# Interface edits in a nanobody designed against a Terrabacter SRPBCC family protein

The starting design was a 116-residue nanobody (VHH) modelled against a largely helical surface of an SRPBCC family protein from Terrabacter.

Target sequence: MSLMARLEKRWDARRTGLEPISCEVSTTVAASRERVWTFLVHPRSAQLLDPTVVKAFRVPGTPMAGVGEQHCTVLRQGDILAAHLTELVAIDAPRSIAFRSLTVPGGFLSSYGLEEVHGGCLLTYRVEGQVAAGSGAAAERAARSNATEALTMLRAVVESGAILPPPD

Starting design: EVQLVESGGGLVQAGGSLRLSCAASGSTVSSNYVGWYRQAPGKQRVVVASINKKGRIIYSNSVKGRFTISRDNAKNTVYLQMNSLKPEDTAVYYCWLVDNDGRDYWGQGTQVTVSS

This is the structural model for those sequences.
């Protein structure tokens, strides 16, 4: 890395105190795109996929199946329950859906993309946002690990023949 | 590098039992997502059973109640106990591992044949 590149990197970090991160992970699910979509958008899918999730639901009074729909996920973290709120910012069923975090600082956006492929559905998850300067590499490693586990669990659940309860 | 070696397949009568073993090397079964898939002739490879890093187990509906997945961390080995076998369980069974980067690893497979 040249001297000028090092100086620019230090100036950018000093000016904002933040640095960008992003990660993208993919898996192929042996199921139709429509079946994967149904699991992906189900209000209770987070409870099925993550044992630390106590409850997951659409926030009452927000739009249904459209931009502005908000979701709440209540997670157990040791002795504390924490709530994570997200807002749907883009949807193109059954191809893509994107959310922004309302509770995690850093302007975090996450998205799922679904593509029909031979033998199933290619599911791609992307997350991007900003973290404290200097913590980007660790944050990206954690994000990749968490996304990989979540996508692998969804793949296994969908492929097992699991049936979702009716939405309310 | 990660290698998965299956054993324990064979010919068995309907109603019988088999136990499959998968010895892993180059990675640990306790720190990864592991499981079993099977592929019947002319069909797509499908999940049979899986166990994640935290011990959560998922079975396909077709084997639930008959098959049991387990792991022995000291031996770095994953098992599939298959009871009450049916002719439709006839397939090549593959051990499967996903590392923390999302990379899939597969064994070479072991044949299970269930005769009526």

All structures and binding effects described here were computed, not measured. Numbering runs sequentially along each chain and follows no antibody scheme.

Binder Tyr33 (CDR1), Asn52, Arg56 and Ile58 (CDR2), and Trp96 and Val98 (CDR3) together covered a mostly nonpolar patch formed by target Thr152, Met153, Ala156 and Val157. Beside it, binder Lys53 and Asp104 formed salt bridges with target Glu149 and Arg155, respectively. The binder's framework also took part, with Tyr37 hydrogen-bonding to target Arg155 and Glu159, and Val47, Ser60 and Asn61 lying along target Glu159 to Gly161.

## N52Y

N52Y was predicted to destabilize the complex greatly relative to the starting design, which remained the running best. Binder Asn52 had rested against target Met153, whereas the tyrosine variant could not be placed reliably on the target. An aromatic ring was probably too bulky so close to the helix.

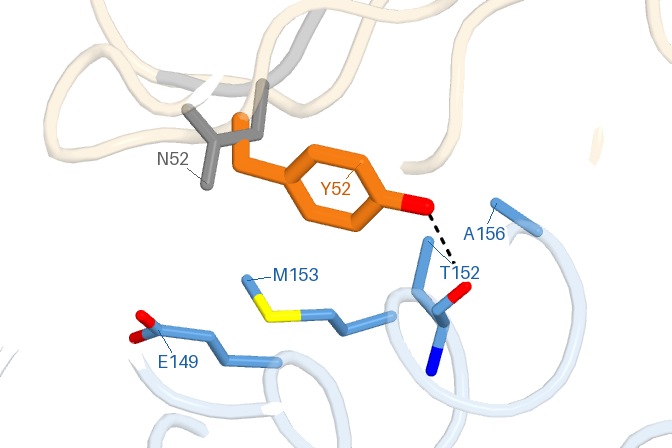
The N52Y site, with the old side chain in gray, the new one in orange, and target Glu149, Thr152, Met153 and Ala156 in blue. Only one of the repeated predictions is pictured each time, with dashes for its possible hydrogen bonds; some don't hold up in repeat predictions, and the text doesn't count them.

## R56Y and N100D

With R56Y and N100D, the modelled interface improved, and this variant became the running best. Binder Arg56 had hydrogen-bonded to the backbone of target Leu48 and touched Met153; Tyr56 lay against target Pro51 and Met153, nonpolar partners well suited to a ring. In CDR3, Asn100 had only grazed the target, whereas Asp100 hydrogen-bonded to target Ser145 and made a backbone hydrogen bond with Thr148. Either edit, or both, could have supplied the gain.

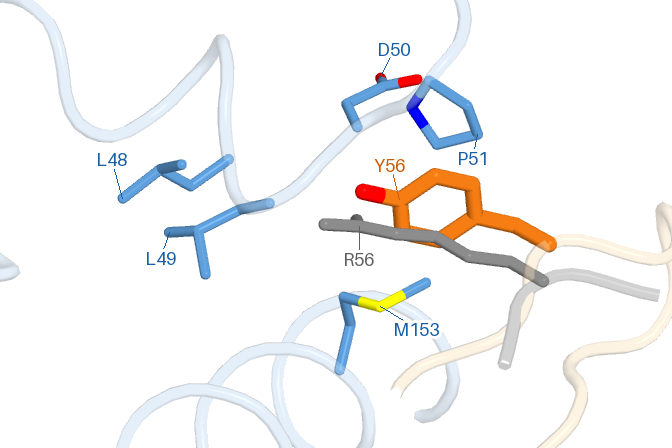
R56Y beside target Leu48 to Pro51 and Met153.

## I58V

Predicted binding was stronger after I58V, which joined the running best. Binder Ile58 had contacted target Met153, Ala156 and Val157. Valine, one carbon smaller, kept the latter two, and binder Ser60 came into contact with target Ser160. The shorter branched side chain may have let this face settle more comfortably against the helix.

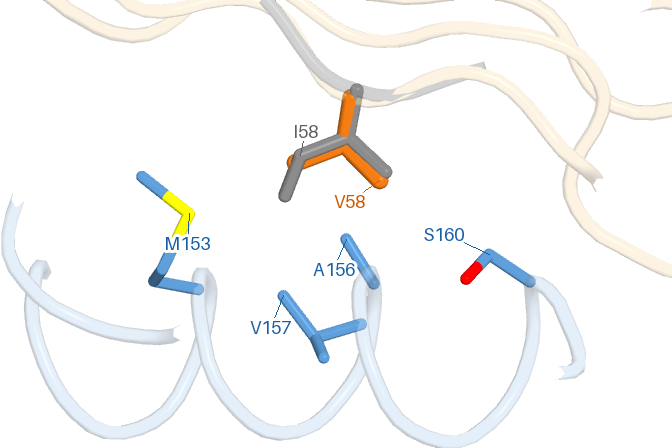
I58V with target Met153, Ala156, Val157 and Ser160.

## N52Q

N52Q was predicted to be harmful and was not kept. In the running best, binder Asn52 hydrogen-bonded to target Glu149. Gln52 still touched target Met153 but lost that bond, while binder Tyr33 and Val98 lost contact with target Met153 and Thr152, respectively. The extra methylene seemingly misplaced the amide and disturbed its neighbours, outweighing a new salt bridge between binder Lys54 and target Glu149.

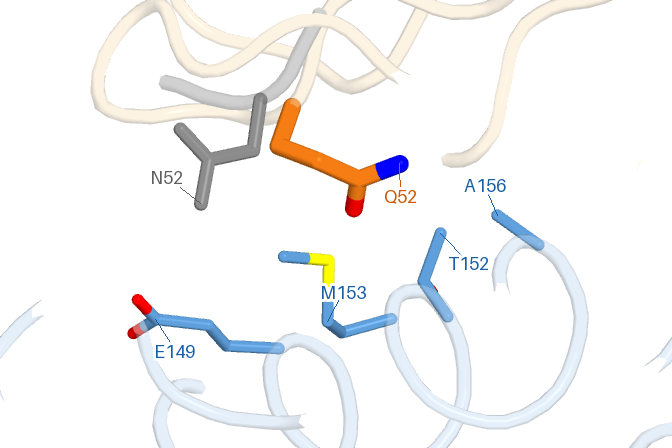
N52Q near target Glu149, Thr152, Met153 and Ala156.

## K53S, D99L, D100L and D104W

Together, K53S, D99L, D100L and D104W made predicted binding far weaker, and all were discarded. Binder Lys53 and Asp100 had hydrogen-bonded to target Ser145, Asp104 had paired with target Arg155, and Asp99 had been peripheral. No dependable bound arrangement emerged. Replacing CDR3 carboxylates with hydrophobic groups plausibly left polar target residues without partners, although no edit was tested alone.

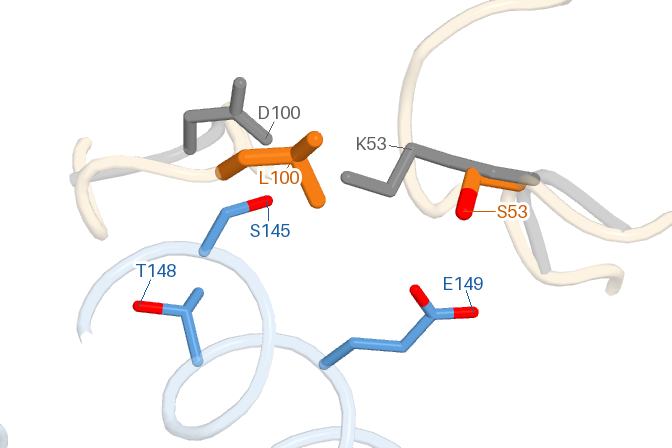
D100L and K53S laid onto the earlier design's pose, with target Ser145, Thr148 and Glu149.

## Y56F and V98L

The modelled interface deteriorated sharply with Y56F and V98L, leaving the running best unchanged. Binder Phe56 met target Pro51 as tyrosine had, and Leu98 reached target Thr148 in addition to Thr152. Elsewhere, binder Tyr37 lost its hydrogen bond to target Glu159. The larger leucine may have shifted the binder, but a cost from removing the tyrosine hydroxyl could not be excluded.

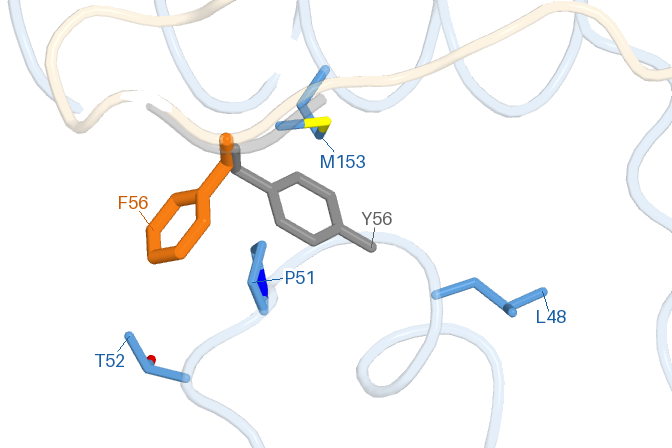
Y56F among target Leu48, Pro51, Thr52 and Met153.

## V98T

V98T was predicted to destabilize the complex and was dropped. Binder Val98 had leaned on target Thr152; Thr98 instead hydrogen-bonded to target Arg155, which lost its contact with binder Trp96. Because valine and threonine are similar in shape, the result suggested that nonpolar packing here was worth more than an added hydrogen bond.

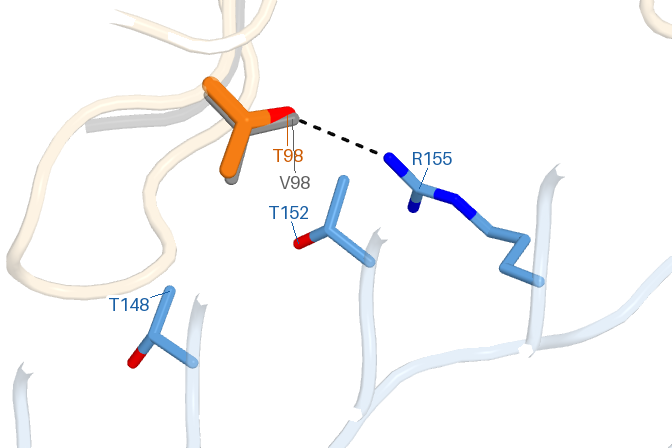
V98T with target Thr148, Thr152 and Arg155.

## S50Y, Y56K, D99P and D101F

The combination of S50Y, Y56K, D99P and D101F was predicted to be very harmful and was rejected. Binder Tyr56 had contacted target Pro51, while Ser50, Asp99 and Asp101 had only skimmed the surface. The variant's placement was too uncertain to assign contacts. Crowding of target Ala156 by binder Tyr50, loss of the ring at 56 and a proline-constrained CDR3 were all possible causes.

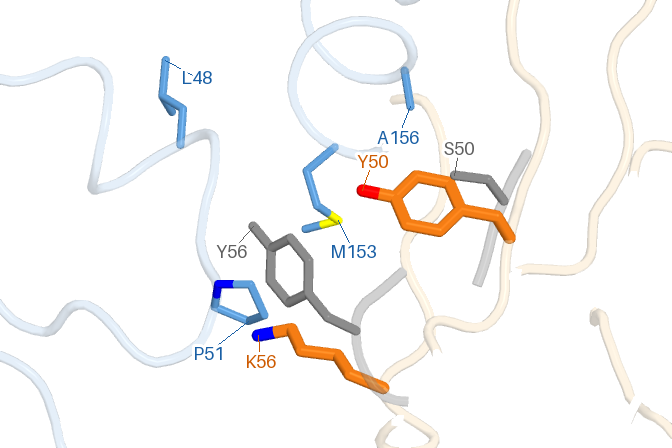
Y56K and S50Y with target Leu48, Pro51, Met153 and Ala156.

## T28S, Y33A, N52S and D104E

The combination of T28S, Y33A, N52S and D104E was predicted to stabilize the complex and became the running best. Binder Tyr33 had spanned target Glu149, Thr152 and Met153, of which Ala33 retained only Thr152. Binder Ser52 preserved asparagine's hydrogen bond to target Glu149 and its contact with Met153. The longer Glu104 kept the salt bridge to target Arg155 and added a hydrogen bond to target Thr27. Binder position 28 made no persistent contact in either form.

The framework also adjusted: binder Val47 gained a contact with target Ala156 and a backbone hydrogen bond with Glu159, which lost its bond to binder Tyr37. Smaller side chains at 33 and 52 may have allowed a closer fit, but the contributions were not separable.

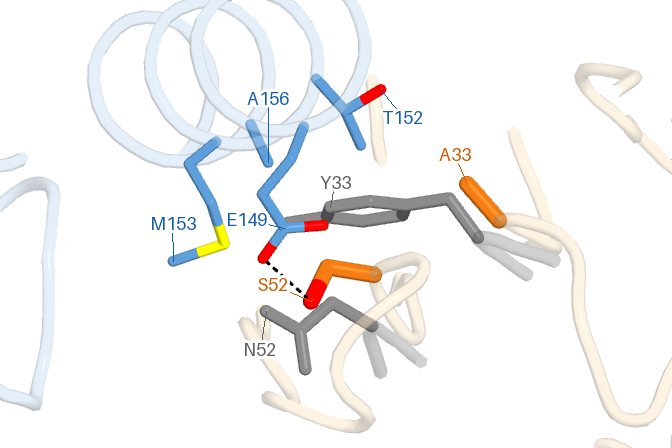
N52S and Y33A facing target Glu149, Thr152, Met153 and Ala156.

## S52V, Y56P, V58L and D101E

Predicted binding was much weaker with S52V, Y56P, V58L and D101E, so none was retained. Binder Val52, lacking a hydroxyl, lost the hydrogen bond to target Glu149. Binder Pro56 no longer reached target Pro51, Leu58 lost target Met153, and position 101 stayed marginal. The accumulated losses across CDR2 offered the likeliest explanation.

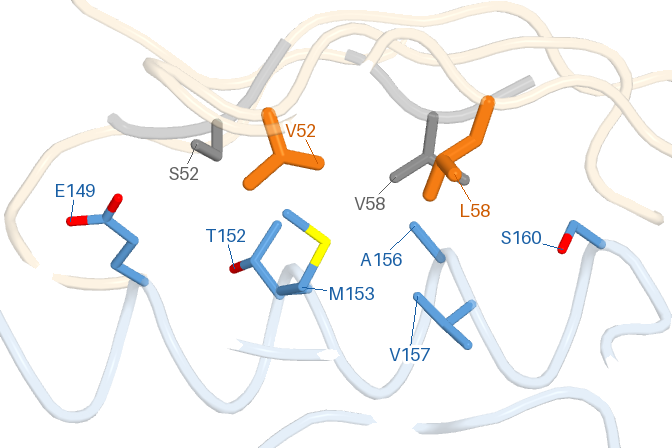
V58L and S52V alongside target Glu149, Thr152, Met153, Ala156 and Val157.

## A33E, K54N, V58L and G102N

A33E, K54N, V58L and G102N were jointly predicted to destabilize the complex severely, and the running best stood. Binder Ala33 and Val58 had faced the nonpolar patch, Lys54 had contacted target Glu149, and Gly102 had brushed target Thr148. The variant had no credible docked position. Adding a carboxylate and removing a positive charge near target Glu149 could have been unfavorable.

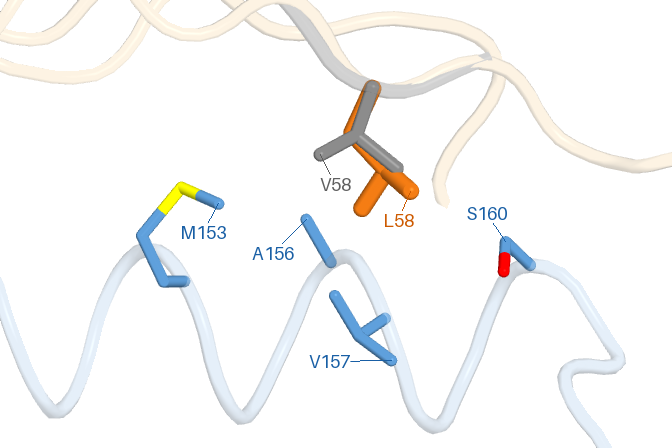
V58L superimposed on the earlier design's pose, with target Met153, Ala156, Val157 and Ser160.

## S52N and Y56I

After S52N and Y56I, the modelled interface deteriorated, and the pair was set aside. Binder Ile56 kept tyrosine's contacts with target Pro51 and Met153. However, Asn52 lacked serine's hydrogen bond to target Glu149, and binder Lys53 and Lys54 lost their backbone hydrogen bonds with that residue. Asparagine had bonded to Glu149 in an earlier design, so its fit probably depended on its neighbours.

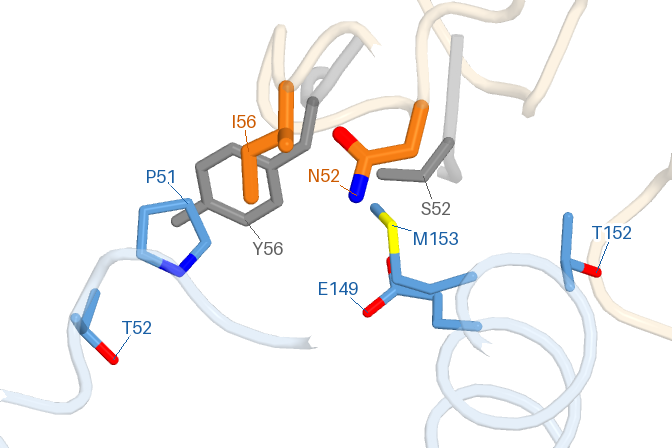
Y56I and S52N with target Pro51, Thr52, Glu149, Thr152 and Met153.

## Y56W, Y59W, D99S and G102I

The variant carrying Y56W, Y59W, D99S and G102I had far weaker predicted binding and was not adopted. Binder Trp56 added target Asp50 to tyrosine's partners, and Ile102 reached target Val25, Thr27, Thr148 and Leu151, where glycine had hardly engaged. Binder positions 59 and 99 remained peripheral. Meanwhile, binder Val47, Asn61 and Glu104 lost hydrogen bonds to target Glu159, Ser160 and Thr27, respectively. The added bulk may have won local contacts by displacing established ones.

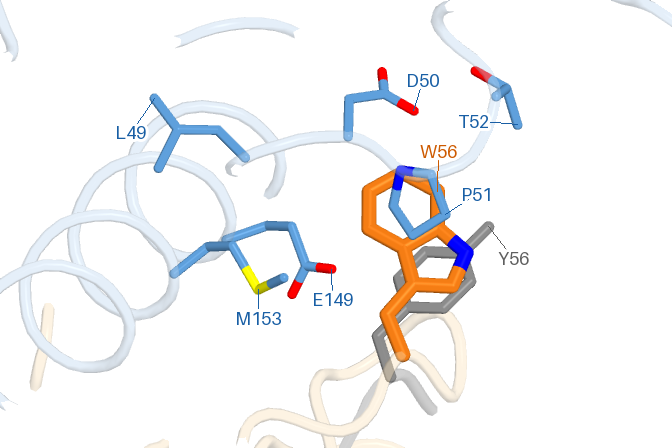
Y56W near target Leu49 to Thr52, Glu149 and Met153.

## A33G and V58S

A33G with V58S was predicted to be highly harmful, and neither was carried forward. Binder Gly33 lost alanine's contact with target Thr152. Ser58 only grazed target Met153 and Ala156, whereas valine had covered both, along with Val157. Both edits removed nonpolar surface, presumably leaving the central patch poorly covered.

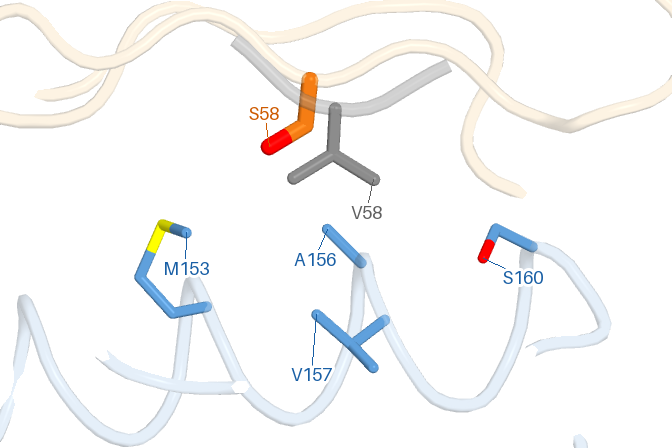
V58S opposite target Met153, Ala156, Val157 and Ser160.

## Y56R and D100N

Restoring two starting residues through Y56R and D100N made predicted binding much weaker, and the running best was retained. Binder Arg56 regained its hydrogen bond to the backbone of target Leu48 but gave up target Pro51. Binder position 100 was marginal both before and after, which pointed to the lost tyrosine ring as the larger cost, although the pair was never separated.

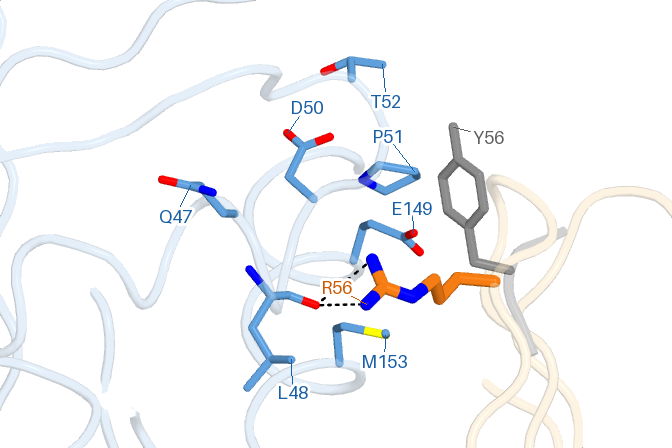
Y56R with target Leu48, Asp50, Pro51, Glu149 and Met153.

## Final design: T28S, Y33A, N52S, R56Y, I58V, N100D and D104E

Best design overall: EVQLVESGGGLVQAGGSLRLSCAASGSSVSSNAVGWYRQAPGKQRVVVASISKKGYIVYSNSVKGRFTISRDNAKNTVYLQMNSLKPEDTAVYYCWLVDDDGREYWGQGTQVTVSS

With these seven edits, predicted binding was far stronger than at the start, and the interface was modelled with confidence.

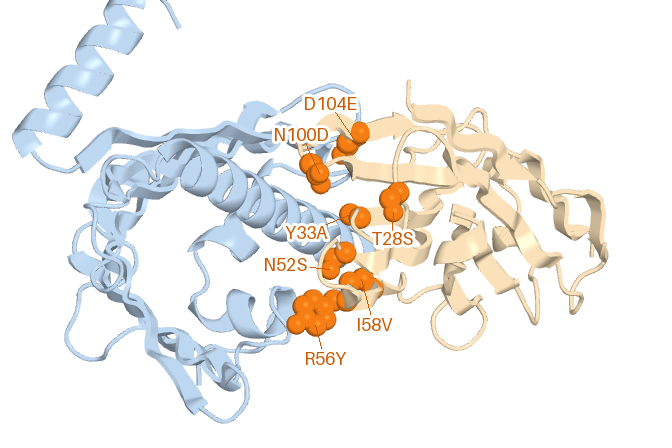
The whole final complex, with the target in pale blue, the binder in pale orange and side chains that differ from the start as orange spheres.

## What the target wanted from a binder

The predictions favored compact nonpolar coverage of target Thr152, Met153, Ala156 and Val157. Single edits gave the clearest evidence: valine surpassed isoleucine at binder position 58 and threonine at 98, while enlarging Asn52 was unfavorable. Combined edits supported alanine at binder position 33, a small hydrogen-bonding serine at 52 facing target Glu149, and tyrosine at 56 against target Pro51 and Met153, accompanied by Asp100.

Around this core, the favored designs kept an acidic side chain at binder position 104 for target Arg155, Trp96 against target Thr152, and framework Tyr37, Val47 and Asn61 along target Arg155 to Gly161. The predictions disfavored combinations that stripped nonpolar surface from binder positions 33 and 58, replaced CDR3 acids with hydrophobic residues, or added bulk at the rim while established hydrogen bonds were lost.